The target is the ubiquitin-like protein ATG12: MYFISVNVLLKAAGDAPILKKKKYTLERNKRIAYISTFLSKLIKLESGESIFLYVNQSFAPALDSEVGSVFDCFGSDGKLVLHYCKSQAWG

The starting binder is a nanobody, numbered sequentially along its chain: QVQLVESGGGPVEAGGSLRLSCAASGRTSDDNVYAWFRQAPGKEREFLSVLYWGIGLTSIADSVKGRFTMSRDPAKITVYLQMNGLKPEDTAVYYCAAGRFRAGFLADDEGEYDDWGQGTQVTVSS

Predicted structure:
Amino acid sequence: MYFISVNVLLKAAGDAPILKKKKYTLERNKRIAYISTFLSKLIKLESGESIFLYVNQSFAPALDSEVGSVFDCFGSDGKLVLHYCKSQAWG
Amino acid sequence: QVQLVESGGGPVEAGGSLRLSCAASGRTSDDNVYAWFRQAPGKEREFLSVLYWGIGLTSIADSVKGRFTMSRDPAKITVYLQMNGLKPEDTAVYYCAAGRFRAGFLADDEGEYDDWGQGTQVTVSS
């Protein structure tokens, strides 16, 4: 059973690798954690590294939030922009 | 190890729509990745779209963005390609492909996909 999907733009931040494809569509009811898991599998990480997601590099959405809820609050121009980086506070 | 059966192709007038289906069987798991490619006569196979089965994430090639969408029916283990606003240049054999999601997966590389359907012909008349 398919529900409304949302457009997500994944942008690299910090030293995270830039993806060849940045634009994705995801069903509204999927959790933010699914995007984190997808990126963790896609990106070749060194031991001990993790992927972190941020709305506009400003705040980390809860991993158990539905992507549609985050889209409704923070989406613009028909898409949700999420930045990903390899370190939560590497600096 | 994944059997893929495509359907839904055929002749269509320019501006029309078609929905292609690809039913998957055999070794189907959440780590499967499904893609649509097409090949027009005399041209190389072109990536159109990918769907990462476990999370339902899709991506569409820029050349068909806004006209084509990829979706799935988990109950039937089937992926779809909805094609709208068809043009004569969309005339091609359309292929469904399946691979396994892994680190460094290159969705637009046909070598990433181990299993392919037979292809279904789409012919768009002007």
């Amino acid at each position: 059973m398919y529900f409304i999907s949302v457009n997500v733009l994944l942008k690299a931040a910090g030293d995270a690798p830039i993806l060849k494809k940045k634009k994705y569509t995801l069903e509204r009811n999927k959790r933010i954690a699914y995007i984190s898991t997808f990126l963790s599998k896609l990106i070749k990480l060194e031991s001990g590294e993790s992927i972190f997601l941020y709305v506009n590099q400003s705040f980390a959405p809860a991993l158990d939030s539905e992507v549609g809820s985050v889209f409704d609050c923070f989406g613009s121009d028909g898409k949700l922009v999420l930045h990903y980086c390899k370190s939560q506070a590497w600096g | 190890q994944v059997q893929l059966v495509e359907s839904g192709g055929g002749p269509v007038e320019a501006g029309g729509s078609l929905r292609l289906s690809c039913a998957a069987s055999g070794r189907t798991s959440d780590d499967n990745v499904y893609a649509w490619f097409r090949q027009a006569p005399g041209k190389e196979r072109e990536f159109l779209s990918v769907l990462y089965w476990g999370i339902g994430l899709t991506s569409i090639a820029d050349s068909v963005k806004g006209r084509f969408t990829m979706s799935r029916d988990p109950a039937k283990i089937t992926v779809y390609l909805q094609m709208n606003g068809l043009k004569p240049e969309d005339t091609a054999v359309y292929y469904c492909a399946a691979g396994r999601f892994r680190a460094g997966f290159l969705a637009d590389d046909e070598g990433e996909y181990d299993d392919w359907g037979q292809g279904t012909q789409v012919t768009v008349s002007s």

The site on ATG12 combines a strand (Lys23 to Leu26), a helix (Tyr34, Phe38, Lys41, Leu42) and a loop carrying Lys20 and Lys21. It offers hydrophobic surface bordered by positive charge. The nanobody's CDR2 loop lies along the strand and reaches the helix, while CDR3 meets the helix and loop. Every structure and binding change here comes from a computer model, and none is measured.

## Two aromatics

What happens with Tyr52Leu and Phe101Leu together? Predicted affinity decreases sharply, and the model cannot place the mutant confidently. In the starting binder, Tyr52 of CDR2 and Phe101 of CDR3 both rest against the target's Phe38. Leucine may be too small to replace these rings, though the two effects cannot be separated.

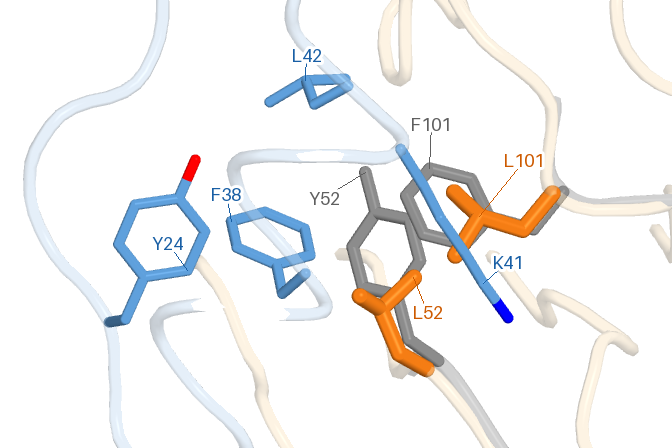
Tyr52Leu and Phe101Leu near target Tyr24, Phe38, Lys41 and Leu42, with old side chains gray, new ones orange and target residues blue. Dashes in these pictures mark polar contacts in a single prediction; the text follows the consensus of the predictions, so the two can differ.

## Glycine at 59

How does Ser59Gly fare in CDR2? Predicted affinity is far lower, with no reliable binding geometry. Serine hydrogen-bonds to the backbone of target Lys23 and sits against Tyr24. Glycine has no side chain for either job, which probably loosens the hold on the strand.

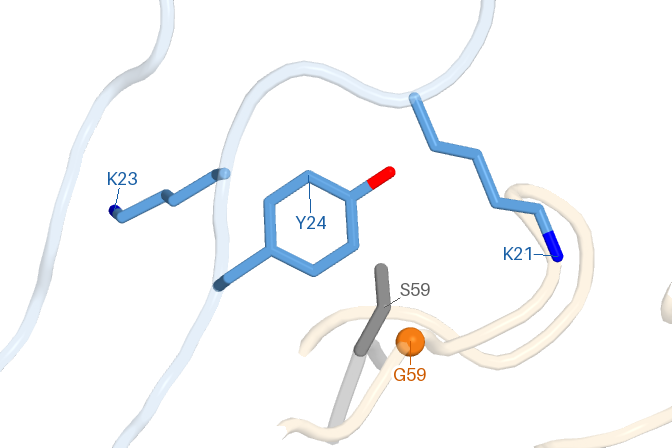
Ser59Gly beside target Lys21, Lys23 and Tyr24.

## Valine at 101

What about Phe101Val? Predicted affinity decreases steeply, and the placement is uncertain. The binder's phenylalanine spans Phe38, Lys41 and Leu42 on the target helix. Valine is hydrophobic too, but likely too short to cover them.

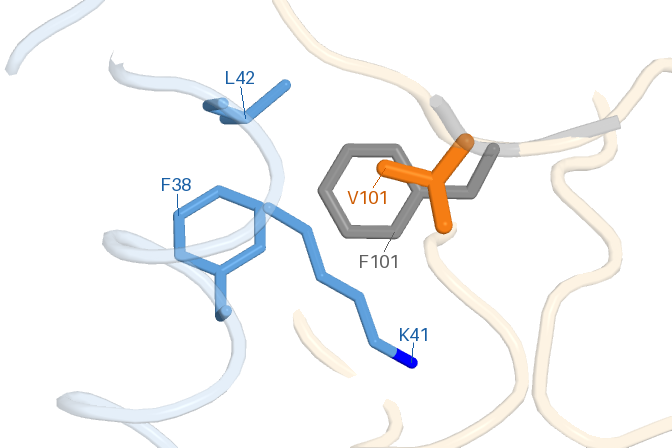
Phe101Val with target Phe38, Lys41 and Leu42.

## Positions 58 and 108

What do Thr58His and Asp108Tyr do? Predicted affinity is much lower, and no dependable complex emerges. The binder's Thr58 pairs backbone to backbone with target Thr25, while Asp108 in CDR3 forms a salt bridge with target Lys20. Tyrosine cannot supply that charge, but either change could be responsible.

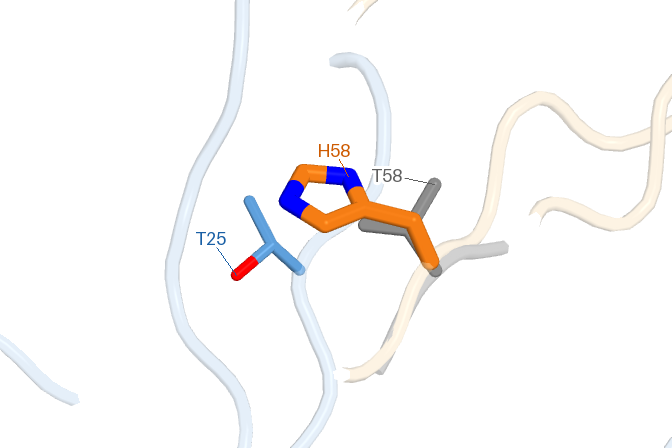
Thr58His next to target Thr25.

## Positions 59 and 105

How do Ser59Ala and Phe105Tyr fare together? Predicted affinity decreases greatly, leaving the binding geometry in doubt. Alanine lacks the hydroxyl that bonds to the target's Lys23 backbone, a plausible cause given the glycine result. Phe105 in CDR3 only grazes target Leu42, and its share is unknown.

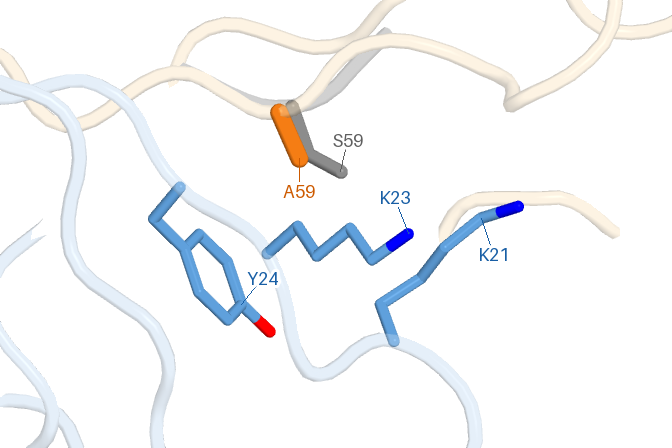
Ser59Ala beside target Lys21, Lys23 and Tyr24.

## Positions 101 and 103

What follows from Phe101Gln with Ala103Ile? Predicted affinity is far lower, and the model settles on no trustworthy arrangement. Glutamine puts a polar amide where a ring covered the target helix. Isoleucine adds bulk where alanine just brushed target Lys41 and Leu42. Either could disturb CDR3.

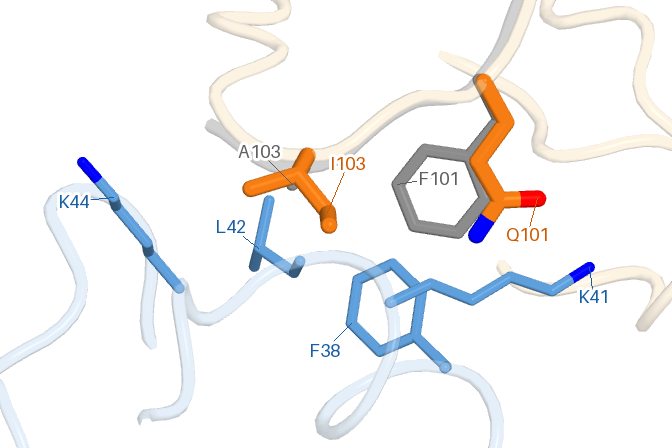
Phe101Gln and Ala103Ile, laid onto the earlier design's pose, near target Phe38, Lys41, Leu42 and Lys44.

## Isoleucine at 57

Does Leu57Ile matter in CDR2? Predicted affinity is essentially unchanged. Both side chains nestle against target Tyr24, Leu26 and Phe38, as suits residues of equal size and similar chemistry. The starting binder remains the best design so far.

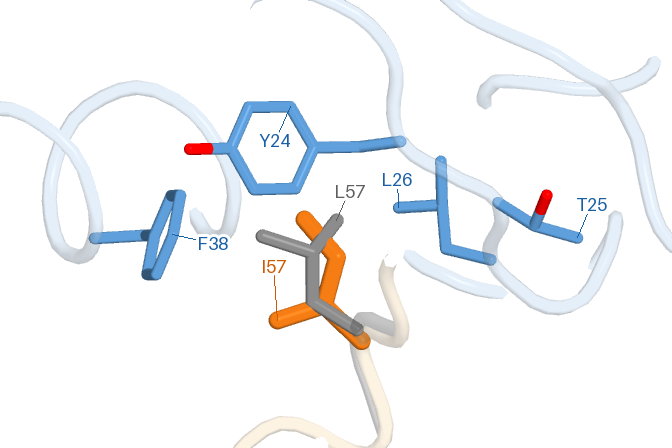
Leu57Ile with target Tyr24, Thr25, Leu26 and Phe38.

## Two glycines

What happens with Gly56Pro and Gly104Asn? Predicted affinity decreases sharply, with no convincing placement. The binder's Gly56 lightly touches target Thr25 and Leu26, and Gly104 makes a backbone hydrogen bond with target Leu42. Glycine permits bends that other residues resist, so either loop may be distorted.

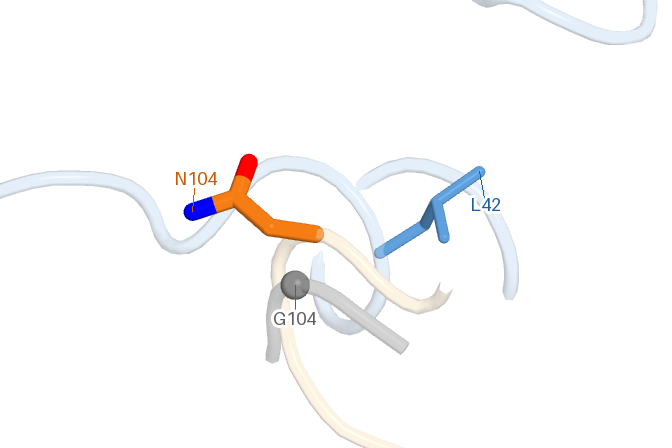
Gly104Asn next to target Leu42.

## Tryptophan at 101

How does Phe101Trp do? Predicted affinity is much lower, and the complex is uncertain. Tryptophan keeps the aromatic character but may not fit the space by target Phe38, Lys41 and Leu42. With the valine result, this suggests a position particular about size and shape.

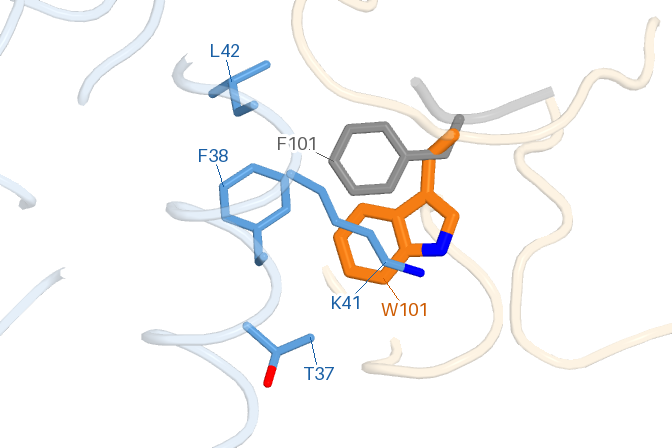
Phe101Trp with target Thr37, Phe38, Lys41 and Leu42.

## Positions 58 and 105

What do Thr58Tyr and Phe105Glu bring? Predicted affinity increases, and both changes carry forward in the best design so far. Tyr58 keeps the backbone pairing with target Thr25 and now also lies against it. Where Phe105 hardly reached the target, Glu105 contacts Leu19, Lys20 and Leu42 and hydrogen-bonds to the backbone of Lys20 and Lys21. An acid plausibly suits this lysine-rich loop, although neither change is tested alone.

Elsewhere, the binder's framework Phe47 meets target Lys21, Gly104 gains a backbone bond with Lys41, and Asp108 loses its salt bridge to Lys20.

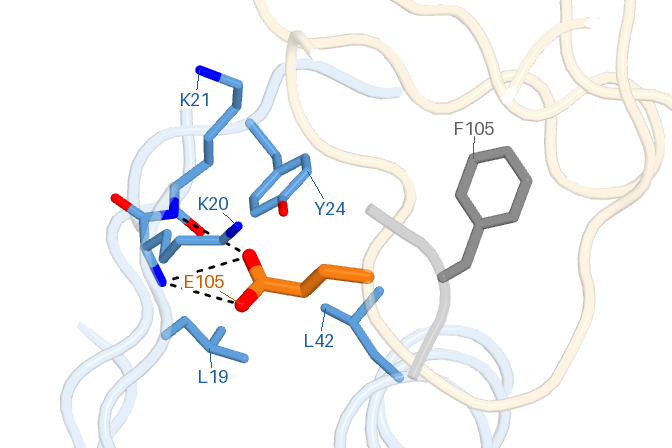
Phe105Glu among target Leu19, Lys20, Lys21, Tyr24 and Leu42.

## Isoleucine at 52

What does Tyr52Ile do to this design? Predicted affinity decreases heavily, and the model is unsure where the mutant sits. Tyrosine lays a flat ring against target Phe38, a contact that a short, branched side chain probably cannot reproduce.

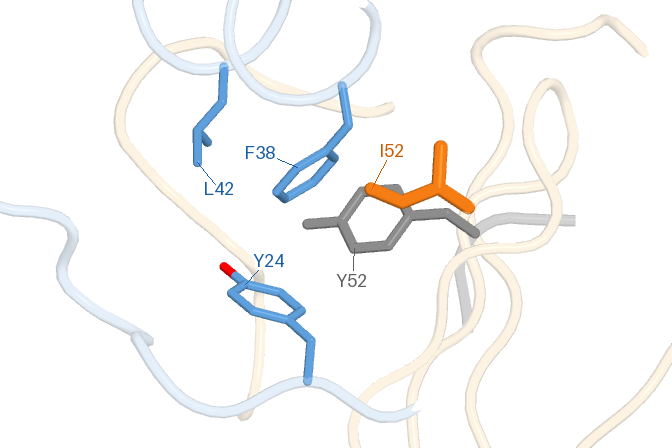
Tyr52Ile near target Tyr24, Phe38 and Leu42.

## Position 57 in a new setting

How does Leu57Ile fare with Tyr58 and Glu105 present? Predicted affinity is much higher, making this mutant the best design so far. The residue still touches target Tyr24, Leu26 and Phe38, so the contacts do not explain the gain. A change that is neutral in one background can matter in another.

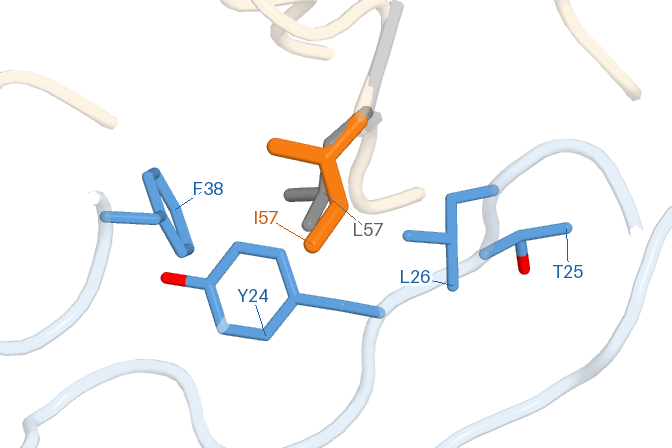
Leu57Ile with target Tyr24, Thr25, Leu26 and Phe38.

## Glycine at 103

What comes of Ala103Gly in CDR3? Predicted affinity increases, and the change is kept. Both residues only skim target Lys41 and Lys44, and the differences appear elsewhere. The binder's Tyr52 gives up contact with Leu42 but hydrogen-bonds to Lys41. Its Leu106 gains a backbone hydrogen bond to Lys21 and rests on Phe38. Glycine may give the loop freedom to settle.

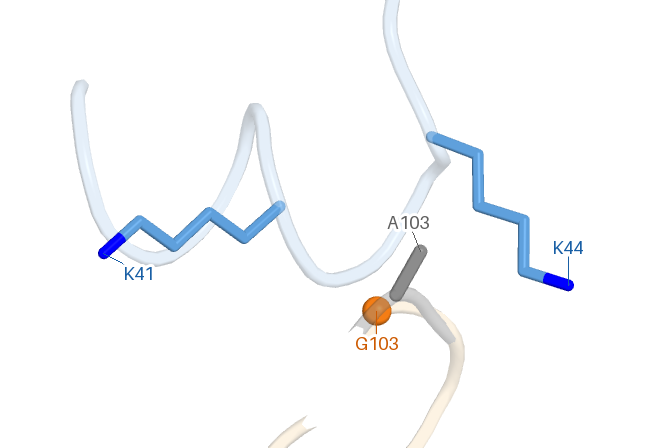
Ala103Gly near target Lys41 and Lys44.

## Positions 101 and 105

How do Phe101Leu and Glu105Asp fare? Predicted affinity is far lower than for the best design so far. Leu101 retains target Lys41 and Leu42 but loses Phe38. Asp105 touches Leu42 but loses Leu19 and the bond to Lys20's backbone. Hydrogen bonds from the binder's Tyr52, Gly104 and Leu106 also vanish. Both new side chains are smaller, and either may fall short.

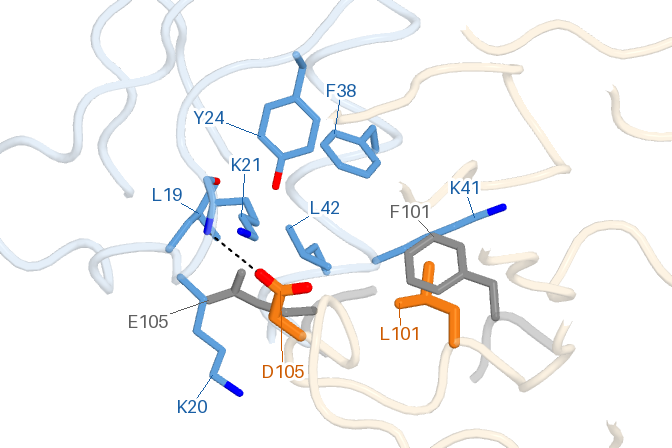
Phe101Leu and Glu105Asp with target Leu19, Lys20, Lys21, Phe38, Lys41 and Leu42.

## Tyrosine at 57

What happens with Ile57Tyr? Predicted affinity decreases sharply. The ring keeps target Leu26 and Phe38 and reaches Lys30 and Ile35, but leaves Tyr24. Despite some new contacts nearby, the binder's Ile55 loses Tyr34, and the Tyr52 and Leu106 hydrogen bonds break. The extra bulk seems to shift the whole fit.

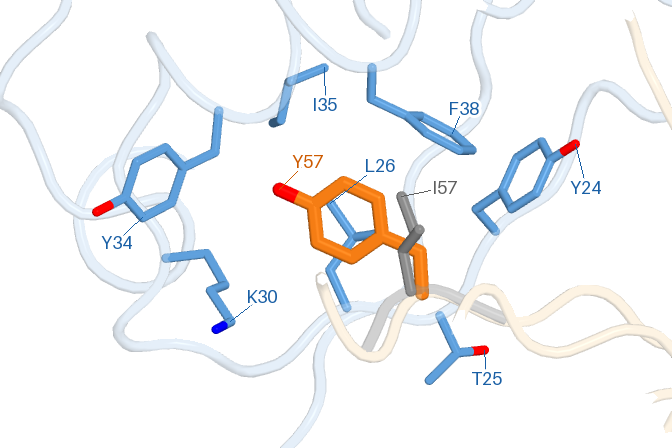
Ile57Tyr among target Tyr24, Leu26, Lys30, Tyr34, Ile35 and Phe38.

## Positions 57 and 59

What about Ile57Phe with Ser59Thr? Predicted affinity is lower. Like tyrosine, Phe57 leaves target Tyr24 and extends toward Lys30 and Ile35, also touching Tyr34. Thr59 contacts Lys21 and Tyr24 but, despite its hydroxyl, misses the Lys23 backbone bond. The binder's Tyr52 and Leu106 lose their hydrogen bonds too. Both changes may contribute.

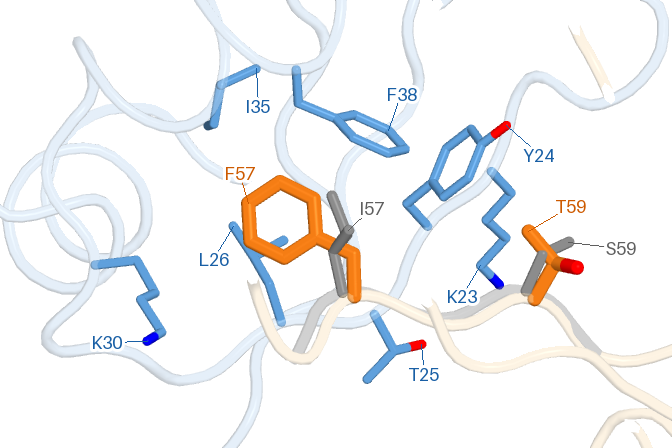
Ile57Phe and Ser59Thr with target Lys23, Tyr24, Leu26, Lys30, Ile35 and Phe38.

## Methionine at 52

How does Tyr52Met do? Predicted affinity is much lower. Methionine touches target Phe38 and Lys41 but lacks tyrosine's hydrogen bond to the latter. The binder's Phe101 slips off Phe38 and Leu106 loses its bond to Lys21, while Asp62 gains a salt bridge with Lys23. Tyrosine's ring may help organize its neighbors.

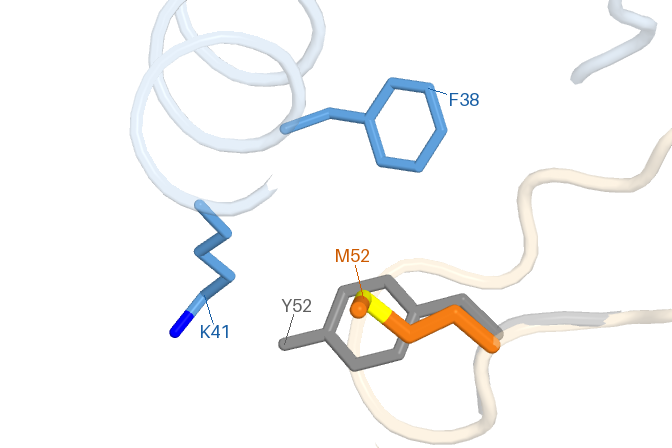
Tyr52Met beside target Phe38 and Lys41.

## What ATG12 wants

The best design overall carries Leu57Ile, Thr58Tyr, Ala103Gly and Phe105Glu. Its interface is modelled with confidence, and its predicted affinity is far higher than at the start: QVQLVESGGGPVEAGGSLRLSCAASGRTSDDNVYAWFRQAPGKEREFLSVLYWGIGIYSIADSVKGRFTMSRDPAKITVYLQMNGLKPEDTAVYYCAAGRFRGGELADDEGEYDDWGQGTQVTVSS

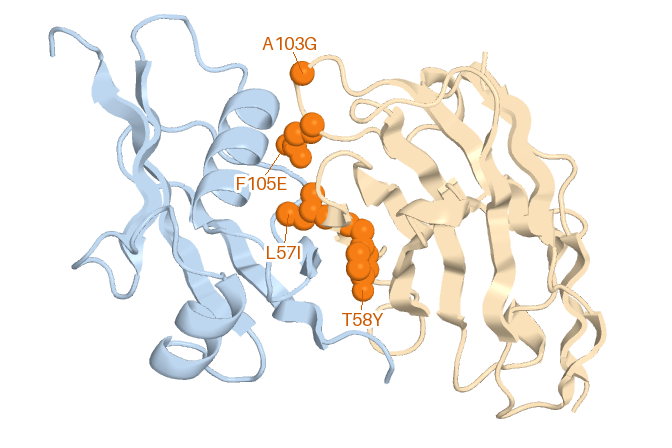
The final complex, with the target pale blue, the binder pale orange and side chains that differ from the start as orange spheres.

The predictions favor a hydrophobic cluster around the target's Phe38, built from the binder's Tyr52, Ile55, Ile57, Phe101 and Leu106. Position 52 does best with tyrosine, whose hydroxyl can reach target Lys41, and position 101 with phenylalanine. Position 57 prefers a compact, branched side chain that stays against target Tyr24.

Along the target strand, the model favors backbone pairing at binder position 58 and a small hydrogen-bonding serine at 59. In CDR3 it favors glycine at 103, next to the existing Gly104, and glutamate at 105 facing the lysine-rich loop, though Glu105's benefit is seen only alongside Tyr58.

The changes to avoid, by these predictions, are aliphatic replacements at 52, smaller or larger residues at 101, rings at 57, and anything that costs position 59 its bond to the target backbone.